User: The target is a DUF4180 domain-containing protein from Thermotogae.

Target sequence: MRIIDSETGKICVFDEIEAPFADAQSLLDGISDYVYEGCTNFVFNKEHFPEEFYNLKTGLAGEILQKMTNYRLRIAIVGDFSGIQSRSLNAFILESNRGSQNFFVSTEEEAIQKLSGQSIQR

Starting minibinder: MSSFDVAARIAADKSLSLRERLNLVVYVLVYDDDDDDDALDDLEYFLWLFGKETGDFEGIKALAKAIEKASRKGNKALALELVKEYQ

Structure prediction before any mutation:
Amino acid sequence: MRIIDSETGKICVFDEIEAPFADAQSLLDGISDYVYEGCTNFVFNKEHFPEEFYNLKTGLAGEILQKMTNYRLRIAIVGDFSGIQSRSLNAFILESNRGSQNFFVSTEEEAIQKLSGQSIQR
Amino acid sequence: MSSFDVAARIAADKSLSLRERLNLVVYVLVYDDDDDDDALDDLEYFLWLFGKETGDFEGIKALAKAIEKASRKGNKALALELVKEYQ
């Protein structure tokens, strides 16, 4: 895990976790120490979230991302999103990337760039 | 045109109130489409989209649930007729 300073705040980059985040509470538990240290931006890998996250009807993505927004925290998820067949998941990713709260990107460098280059909007 | 595309046109139509748009989107995705798996994913996307627009995700979920309950006994034919304007 690495901490990077930026104009938008500290960015915590997670390389490995013990298990995928099964719900919003397990994510909050996993990052709580870093939130107390001042991190407001987090970089995860696609595999850090379970398959249920990428199945919109489960509500897991909405729950997690809404909870992060409520706590004024931003997330960038790094992975290969080019092969998604679900039209609604593709729309969700595209709409998220047009905003400034949460990003789905192909490289860690892009994740850091997105989190560094935009202010949190309300 | 797919039910997702129709719902997207409805969601973007600023001449309608939020309640009107959400009502028609629920009808299009829940009652006009036979594919339950795709319909539920599509509905979750539009609920999230309306939640972003309003800043009230829980309010949108509650309103959508109320619309689903009311539409089980409502005039489905009227809602589907209104949806045709977006095809």
């Amino acid at each position: 895990m690495r901490i990077i300073d930026s104009e938008t705040g500290k960015i915590c980059v997670f390389d490995e976790i013990e298990a995928p985040f099964a719900d919003a509470q397990s994510l909050l538990d996993g990052i709580s120490d870093y939130v107390y240290e001042g991190c407001t931006n987090f970089v995860f890998n696609k595999e850090h979230f379970p398959e249920e996250f990428y199945n919109l009807k489960t509500g897991l993505a909405g729950e997690i991302l809404q909870k992060m927004t409520n706590y004024r925290l931003r997330i960038a998820i790094v992975g290969d999103f080019s092969g998604i067949q679900s039209r609604s998941l593709n729309a969700f990713i595209l709409e998220s990337n047009r905003g400034s709260q949460n990003f789905f990107v192909s490289t860690e460098e892009e994740a850091i760039q997105k989190l560094s280059g935009q202010s949190i909007q309300r | 045109m797919s039910s997702f595309d129709v719902a997207a046109r409805i969601a973007a139509d600023k001449s309608l109130s939020l309640r009107e748009r959400l009502n028609l989107v629920v009808y299009v995705l829940v009652y006009d489409d036979d594919d339950d798996d795709d319909a539920l994913d599509d509905l979750e996307y539009f609920l999230w989209l309306f939640g972003k627009e309003t800043g009230d995700f829980e309010g949108i979920k509650a309103l959508a649930k109320a619309i689903e309950k009311a539409s089980r006994k409502g005039n489905k034919a009227l809602a589907l007729e209104l949806v045709k304007e977006y095809q």

Every structure and binding outcome here is a prediction from a modeled interface, not a measurement.

What do the binder changes D41→Y, D42→I, L49→H and K52→S do to affinity?

Reply: They sharply lower predicted affinity. In the starting binder's helix 3, D41 hydrogen-bonds to the target's K57 backbone, D42 forms a salt bridge with target R87, and L49 and K52 meet target E95 through packing and a salt bridge. The mutant has no reliable placement, plausibly because both charge pairs disappear together.

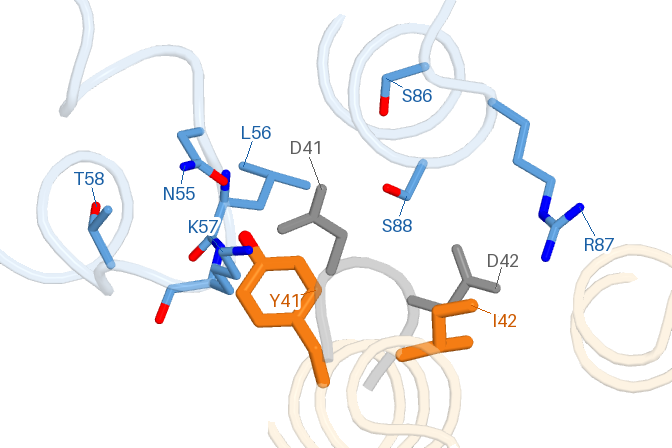
D41→Y and D42→I overlaid on the starting pose near target K57 and R87, with old side chains gray, new ones orange and target residues blue. In every panel, a dashed line is a polar contact in that particular model; the description keeps to bonds found in a majority of the models.

User: Suppose the binder gets F4→Y, D38→K, E44→W and F57→R. What happens to binding?

Reply: Predicted binding falls steeply. Originally, F4 in helix 1 rests on target R87 and S88, and F57 in helix 4 on target Q66. From helix 3, D38 grazes target R87 and E44 lies against target L56 and G59. The mutant's pose is too uncertain to show which replacement matters.

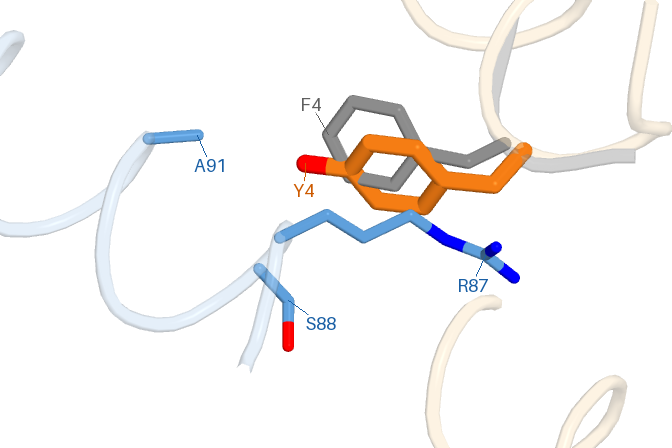
F4→Y overlaid on the starting pose beside target R87, S88 and A91.

User: Do F4→Y and Y45→F strengthen binding?

Reply: No, it is predicted to get much weaker. One hydroxyl is added to the ring facing target R87 and S88, and another is removed from the helix 3 ring covering target A91 and F92. No dependable complex emerges, suggesting that at least one site needs more than just an aromatic ring.

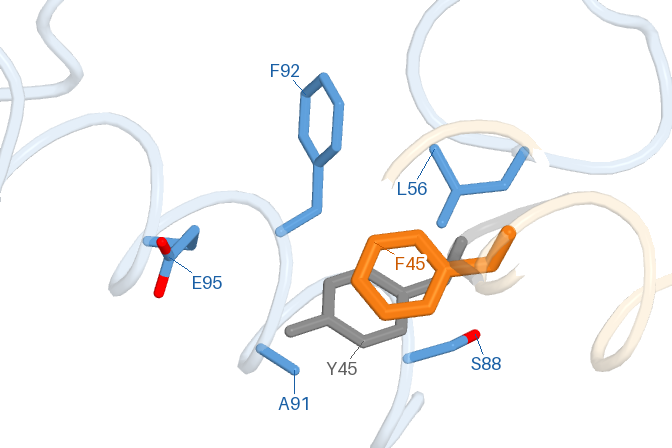
Y45→F on the starting pose, near target A91, F92 and E95.

User: How do S2→G and D37→I change affinity?

Reply: They probably lower it greatly. The binder's loop residue S2 only brushes target R87, but D37 in helix 3 forms a salt bridge with target K57. Isoleucine cannot pair with that charge, which may explain why the mutant has no clear docking position.

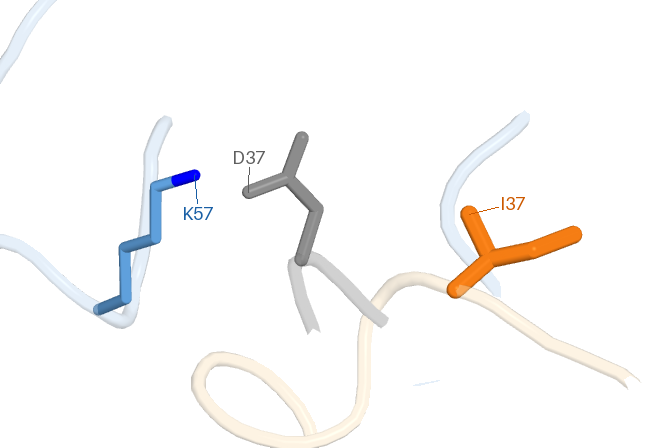
D37→I on the starting pose, beside target K57.

User: Does the mutant with D41→N, E44→Y, K61→F and K65→R weaken or strengthen the association?

Reply: It strengthens the modeled association and becomes the baseline. In helix 3, N41 keeps the hydrogen bond to the target's K57 backbone, while Y44 covers target K57 as well as the L56 and G59 that glutamate reached. A broad ring may suit that patch better. In helix 4, where neither lysine had a lasting contact, F61 skims target E63 and R65 has no stable partner. No single change can take the credit.

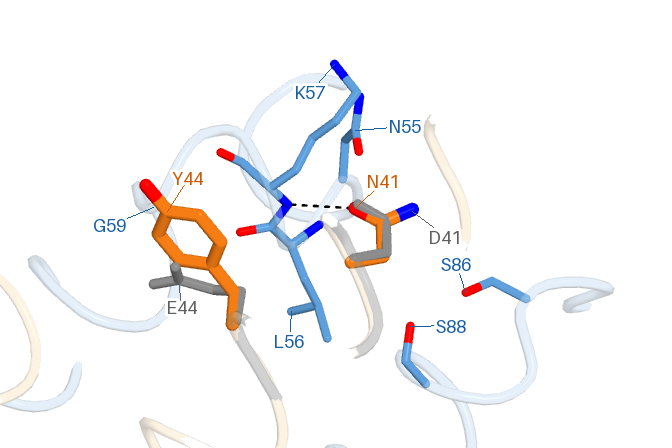
D41→N and E44→Y beside target L56, K57 and G59.

User: Are Y44→R and Y45→A bad news for binding?

Reply: Yes, predicted binding suffers badly. These neighboring helix 3 tyrosines cover two target patches, one at L56, K57 and G59, the other at A91 and F92. Arginine brings positive charge near the target's lysine and alanine removes a ring, so either could account for the lack of a convincing pose.

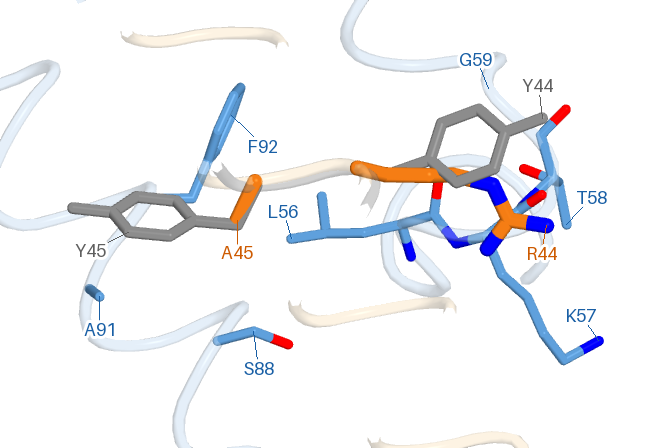
Y44→R and Y45→A overlaid on the baseline pose near target K57, G59, A91 and F92.

User: What do L24→R and T54→S do to affinity?

Reply: They lower computed affinity. Neither binder position, 24 in helix 2 or 54 in helix 3, consistently touches the target before or after, so contacts do not explain this. An effect on the binder's own fold is possible.

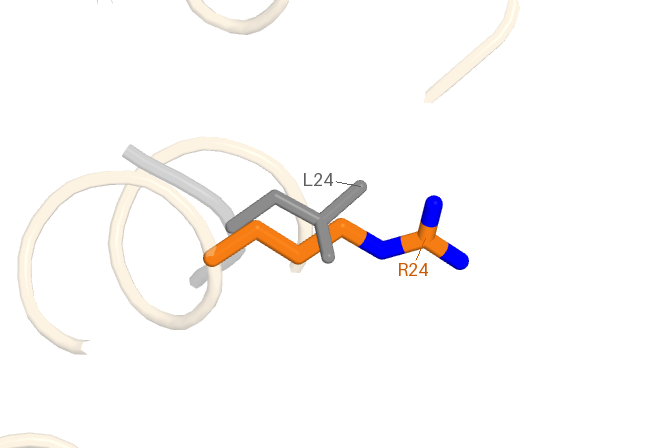
L24→R, with no target residue near enough to draw.

User: Say N41→D and Y45→F go in. What happens to binding?

Reply: It is expected to decrease. In helix 3, D41 still hydrogen-bonds to the target's K57 backbone, though its packing shifts from target K57 to L56. F45 still covers target A91 and F92, and binder D42 even gains hydrogen bonds to target S88. The contacts offer no clear cause, but the restored charge or the missing hydroxyl could be responsible.

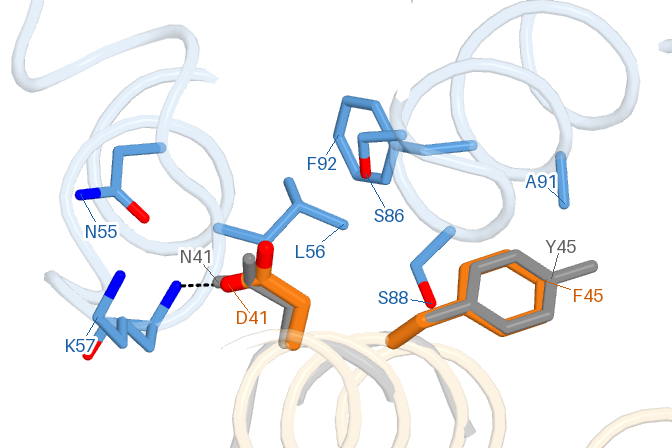
N41→D and Y45→F among target L56, K57, S88, A91 and F92.

User: Do G51→A and E68→K strengthen binding?

Reply: Yes, predicted binding strengthens, and this mutant is the new baseline. In helix 4, E68 hardly reaches target K57, whereas K68 hydrogen-bonds to its backbone, as a lysine amine can to a carbonyl. Binder F61 also settles against target Q66. Position 51 has no lasting target contact either way, though alanine may steady helix 3 better than glycine.

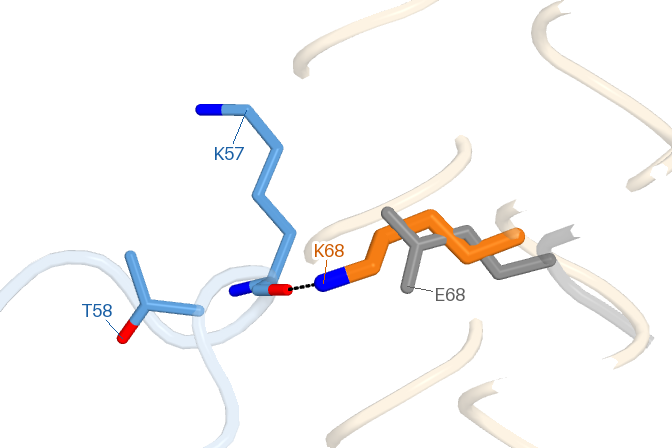
E68→K next to target K57 and T58.

User: How do D37→Q, N41→K, Y44→T and Y45→I change affinity?

Reply: They are predicted to cut it severely. In the baseline's helix 3, D37, N41 and Y44 surround target K57, with N41 bonding to the backbone of target L56 and K57, while Y45 covers target A91 and F92. The mutant cannot be placed reliably. Likely contributors are the two lost rings and a new lysine facing the target's own.

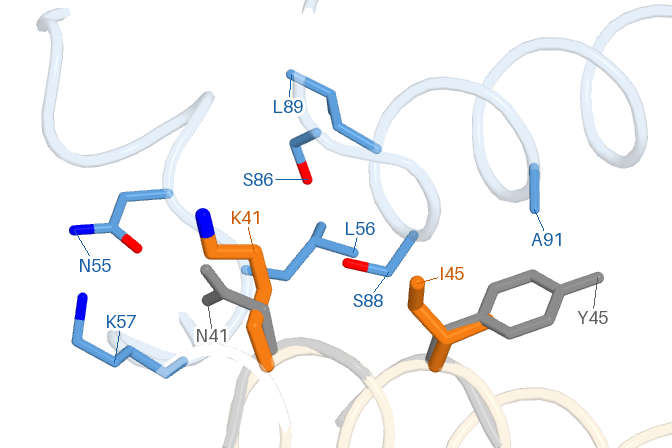
N41→K and Y45→I on the baseline pose, near target L56, K57, S88 and A91.

User: Do F4→H, D32→E, L40→F and R65→I weaken or strengthen the association?

Reply: They greatly weaken the modeled association. In the baseline, F4 lies on target R87 and S88, loop residue D32 brushes that arginine, L40 in helix 3 leans on target K57, and R65 now forms a salt bridge with target E63. Isoleucine cannot keep that bridge and histidine is a more polar ring, but the mutant's uncertain pose leaves the cause open.

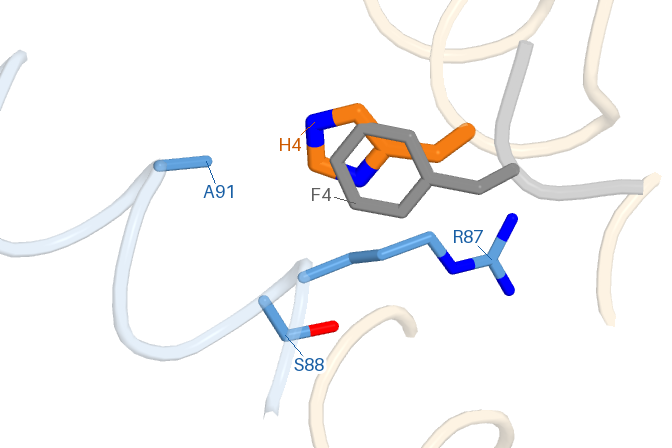
F4→H beside target R87, S88 and A91.

User: Are D32→G and D36→L bad news for binding?

Reply: No, predicted binding rises, and both join the baseline. G32 gives up a faint contact with target R87, and position 36 in helix 3 has no regular target partner before or after. Elsewhere, binder D34 gains a salt bridge with target R87, and binder R72 no longer crowds the like charge of target K57. Glycine may let the loop rearrange, though its effect is not isolated.

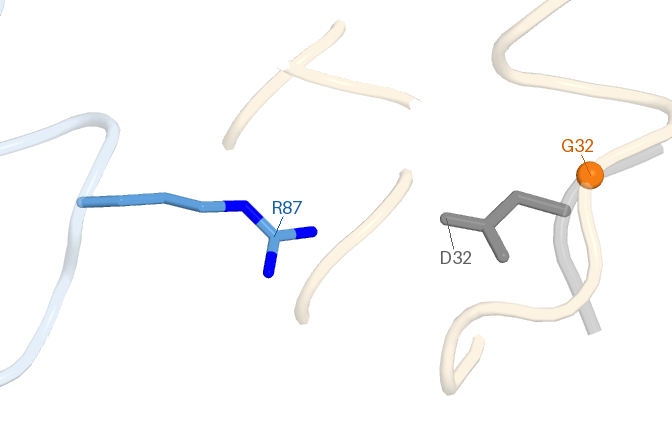
D32→G near target R87.

User: What do F4→W, L40→M, D42→E and R72→V do to affinity?

Reply: They lower predicted affinity a great deal. Like their predecessors, W4 covers target R87, S88 and A91, M40 meets target K57, and E42 pairs with target R87. V72 in helix 4 loses only a glancing contact with target K57. However, binder D34 loses its bridge to target R87, perhaps because larger side chains disturb the fit around that arginine.

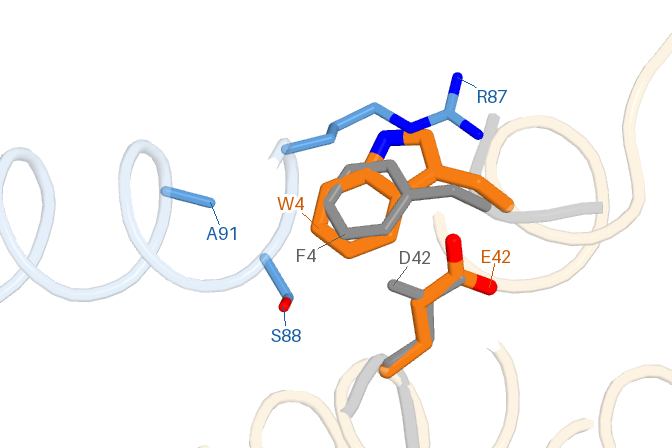
F4→W and D42→E around target R87, S88 and A91.

User: With D37→E and L40→D, what happens to binding?

Reply: Computed binding decreases. Both helix 3 positions lie against target K57 before and after, and neither new acid forms a salt bridge with it. Binder R72 also moves close to that lysine again. This repulsion, or the loss of leucine's nonpolar surface against the lysine's carbon chain, may be the cost.

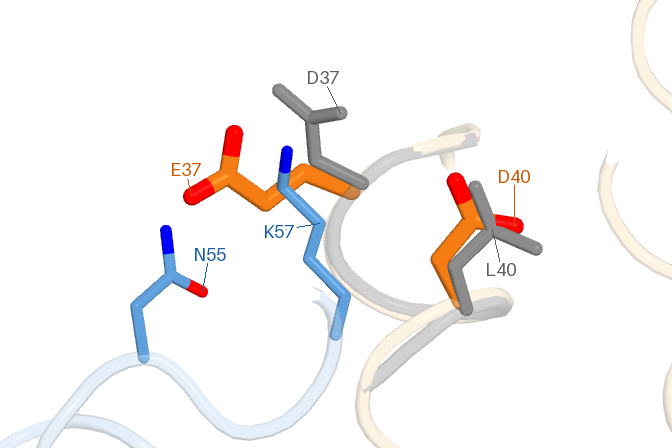
D37→E and L40→D beside target N55 and K57.

User: Do W48→L and F57→T strengthen binding?

Reply: No, modeled binding is far weaker. W48 in helix 3 spans target F92 and E95, and F57 in helix 4 rests on target Q66. The mutant finds no trustworthy pose, possibly because the smaller side chains cannot cover the same surface.

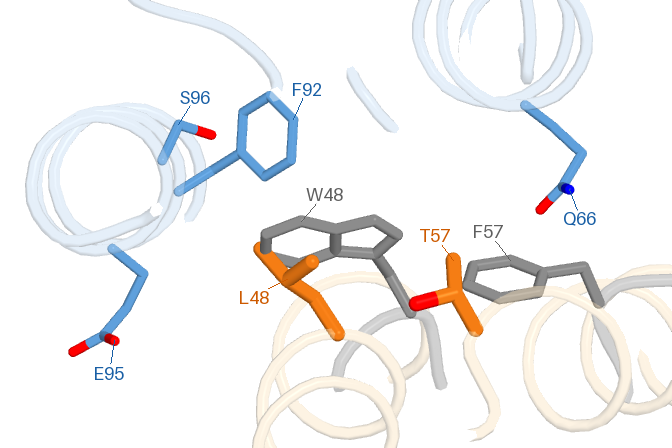
W48→L and F57→T near target Q66, F92, E95 and S96.

User: How do N41→S and F61→K change affinity?

Reply: Expected affinity drops sharply. Binder N41 hydrogen-bonds to the backbone of target L56 and K57, whereas the shorter S41 bonds to target S88, as binder D42 now does. Position 61 trades packing against target G62 for a light touch on E63, and binder F4 loses target A91. The new hydrogen bonds apparently cannot make up for these losses.

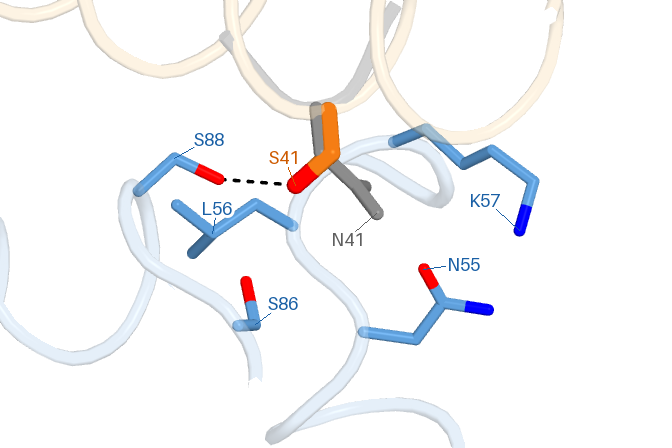
N41→S among target L56, K57 and S88.

User: Does the mutant with F4→L, D42→T, Y44→V and F57→H weaken or strengthen the association?

Reply: It weakens the predicted association drastically. The binder's rings against target R87, K57 and Q66 all give way to smaller side chains, and threonine cannot reproduce D42's salt bridge with target R87. With no credible pose, lost packing and charge pairing remain only the likely explanation.

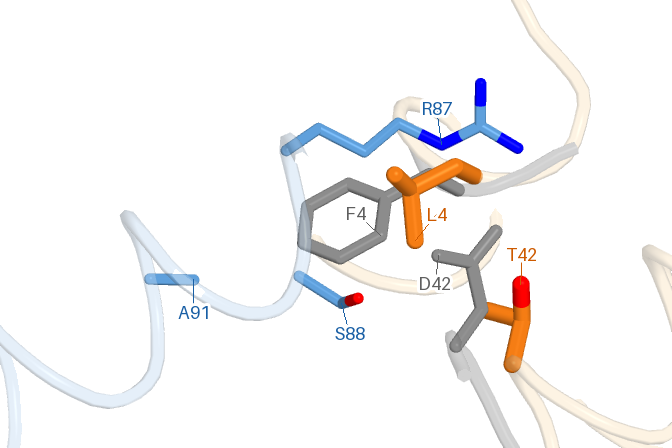
F4→L and D42→T on the baseline pose, beside target R87, S88 and A91.

User: Are D38→M, Y45→R, W48→A and K52→L bad news for binding?

Reply: Yes, computed binding suffers heavily. Binder D38 only skims target R87, but Y45, W48 and K52 line up along the target helix bearing A91, F92 and E95. Removing two rings and a salt bridge probably dismantles that side of the interface, and the mutant docks in no definite way.

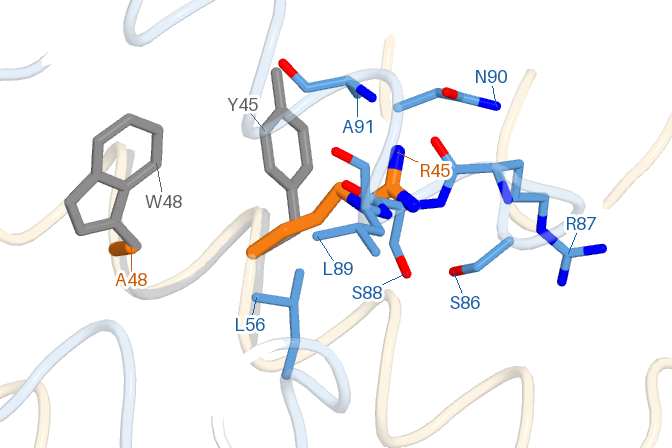
Y45→R and W48→A on the baseline pose, near target L56, S88 and A91.

User: What do F4→M and D37→P do to affinity?

Reply: They lower predicted affinity steeply. Flexible methionine replaces the ring on target R87, S88 and A91, and proline replaces an aspartate lying against target K57. Proline might also distort the beginning of helix 3, but the pose is too uncertain to tell.

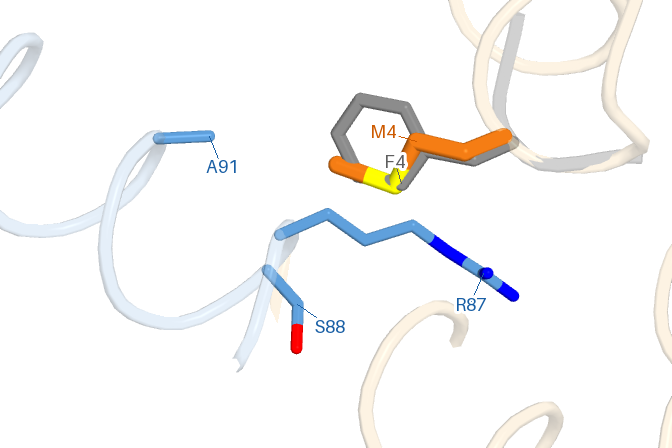
F4→M on the baseline pose, beside target R87, S88 and A91.

User: Which design is best overall?

Reply: The baseline carrying D32→G, D36→L, D41→N, E44→Y, G51→A, K61→F, K65→R and E68→K. It is predicted to bind far better than the starting binder, with a confidently modeled interface.

Final sequence: MSSFDVAARIAADKSLSLRERLNLVVYVLVYGDDDLDDALNDLYYFLWLFAKETGDFEGIFALARAIKKASRKGNKALALELVKEYQ

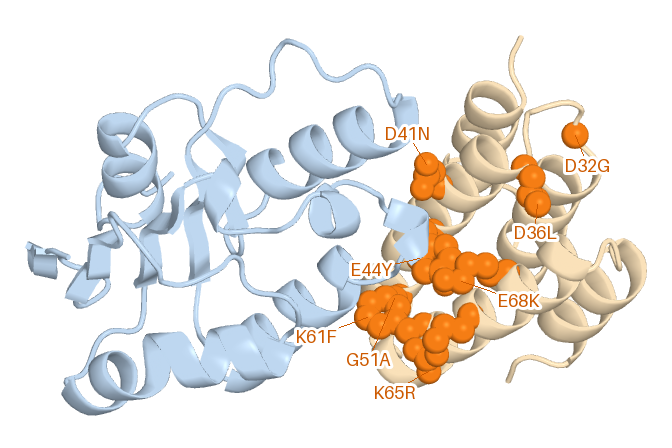
The final complex, with the target pale blue, the binder pale orange and side chains that differ from the start as orange spheres.

User: What does this target want from a binder?

Reply: The predictions favor a helix that combines aromatic packing with well-placed polar groups, though every mutant has several changes, so individual preferences are inferences. Around target L56, K57 and G59, they favor backbone hydrogen bonds from binder N41 and K68, a broad ring at Y44, and packing from D37 and L40. Along target A91, F92 and E95, they favor the binder's Y45 and W48 rings, nonpolar L49 and a positive K52. Target R87 is best served by phenylalanine at binder position 4 and aspartates at 34 and 42, while binder F57 and F61 extend the packing to target Q66 and G62.

They argue against shrinking the interface rings, removing the charged partners of target R87 and E95, and replacing binder L40 with an acid just because a lysine is nearby. Even conservative swaps at binder F4, N41 and Y45 deserve caution, since every mutant replacing one of those residues is predicted to bind less well.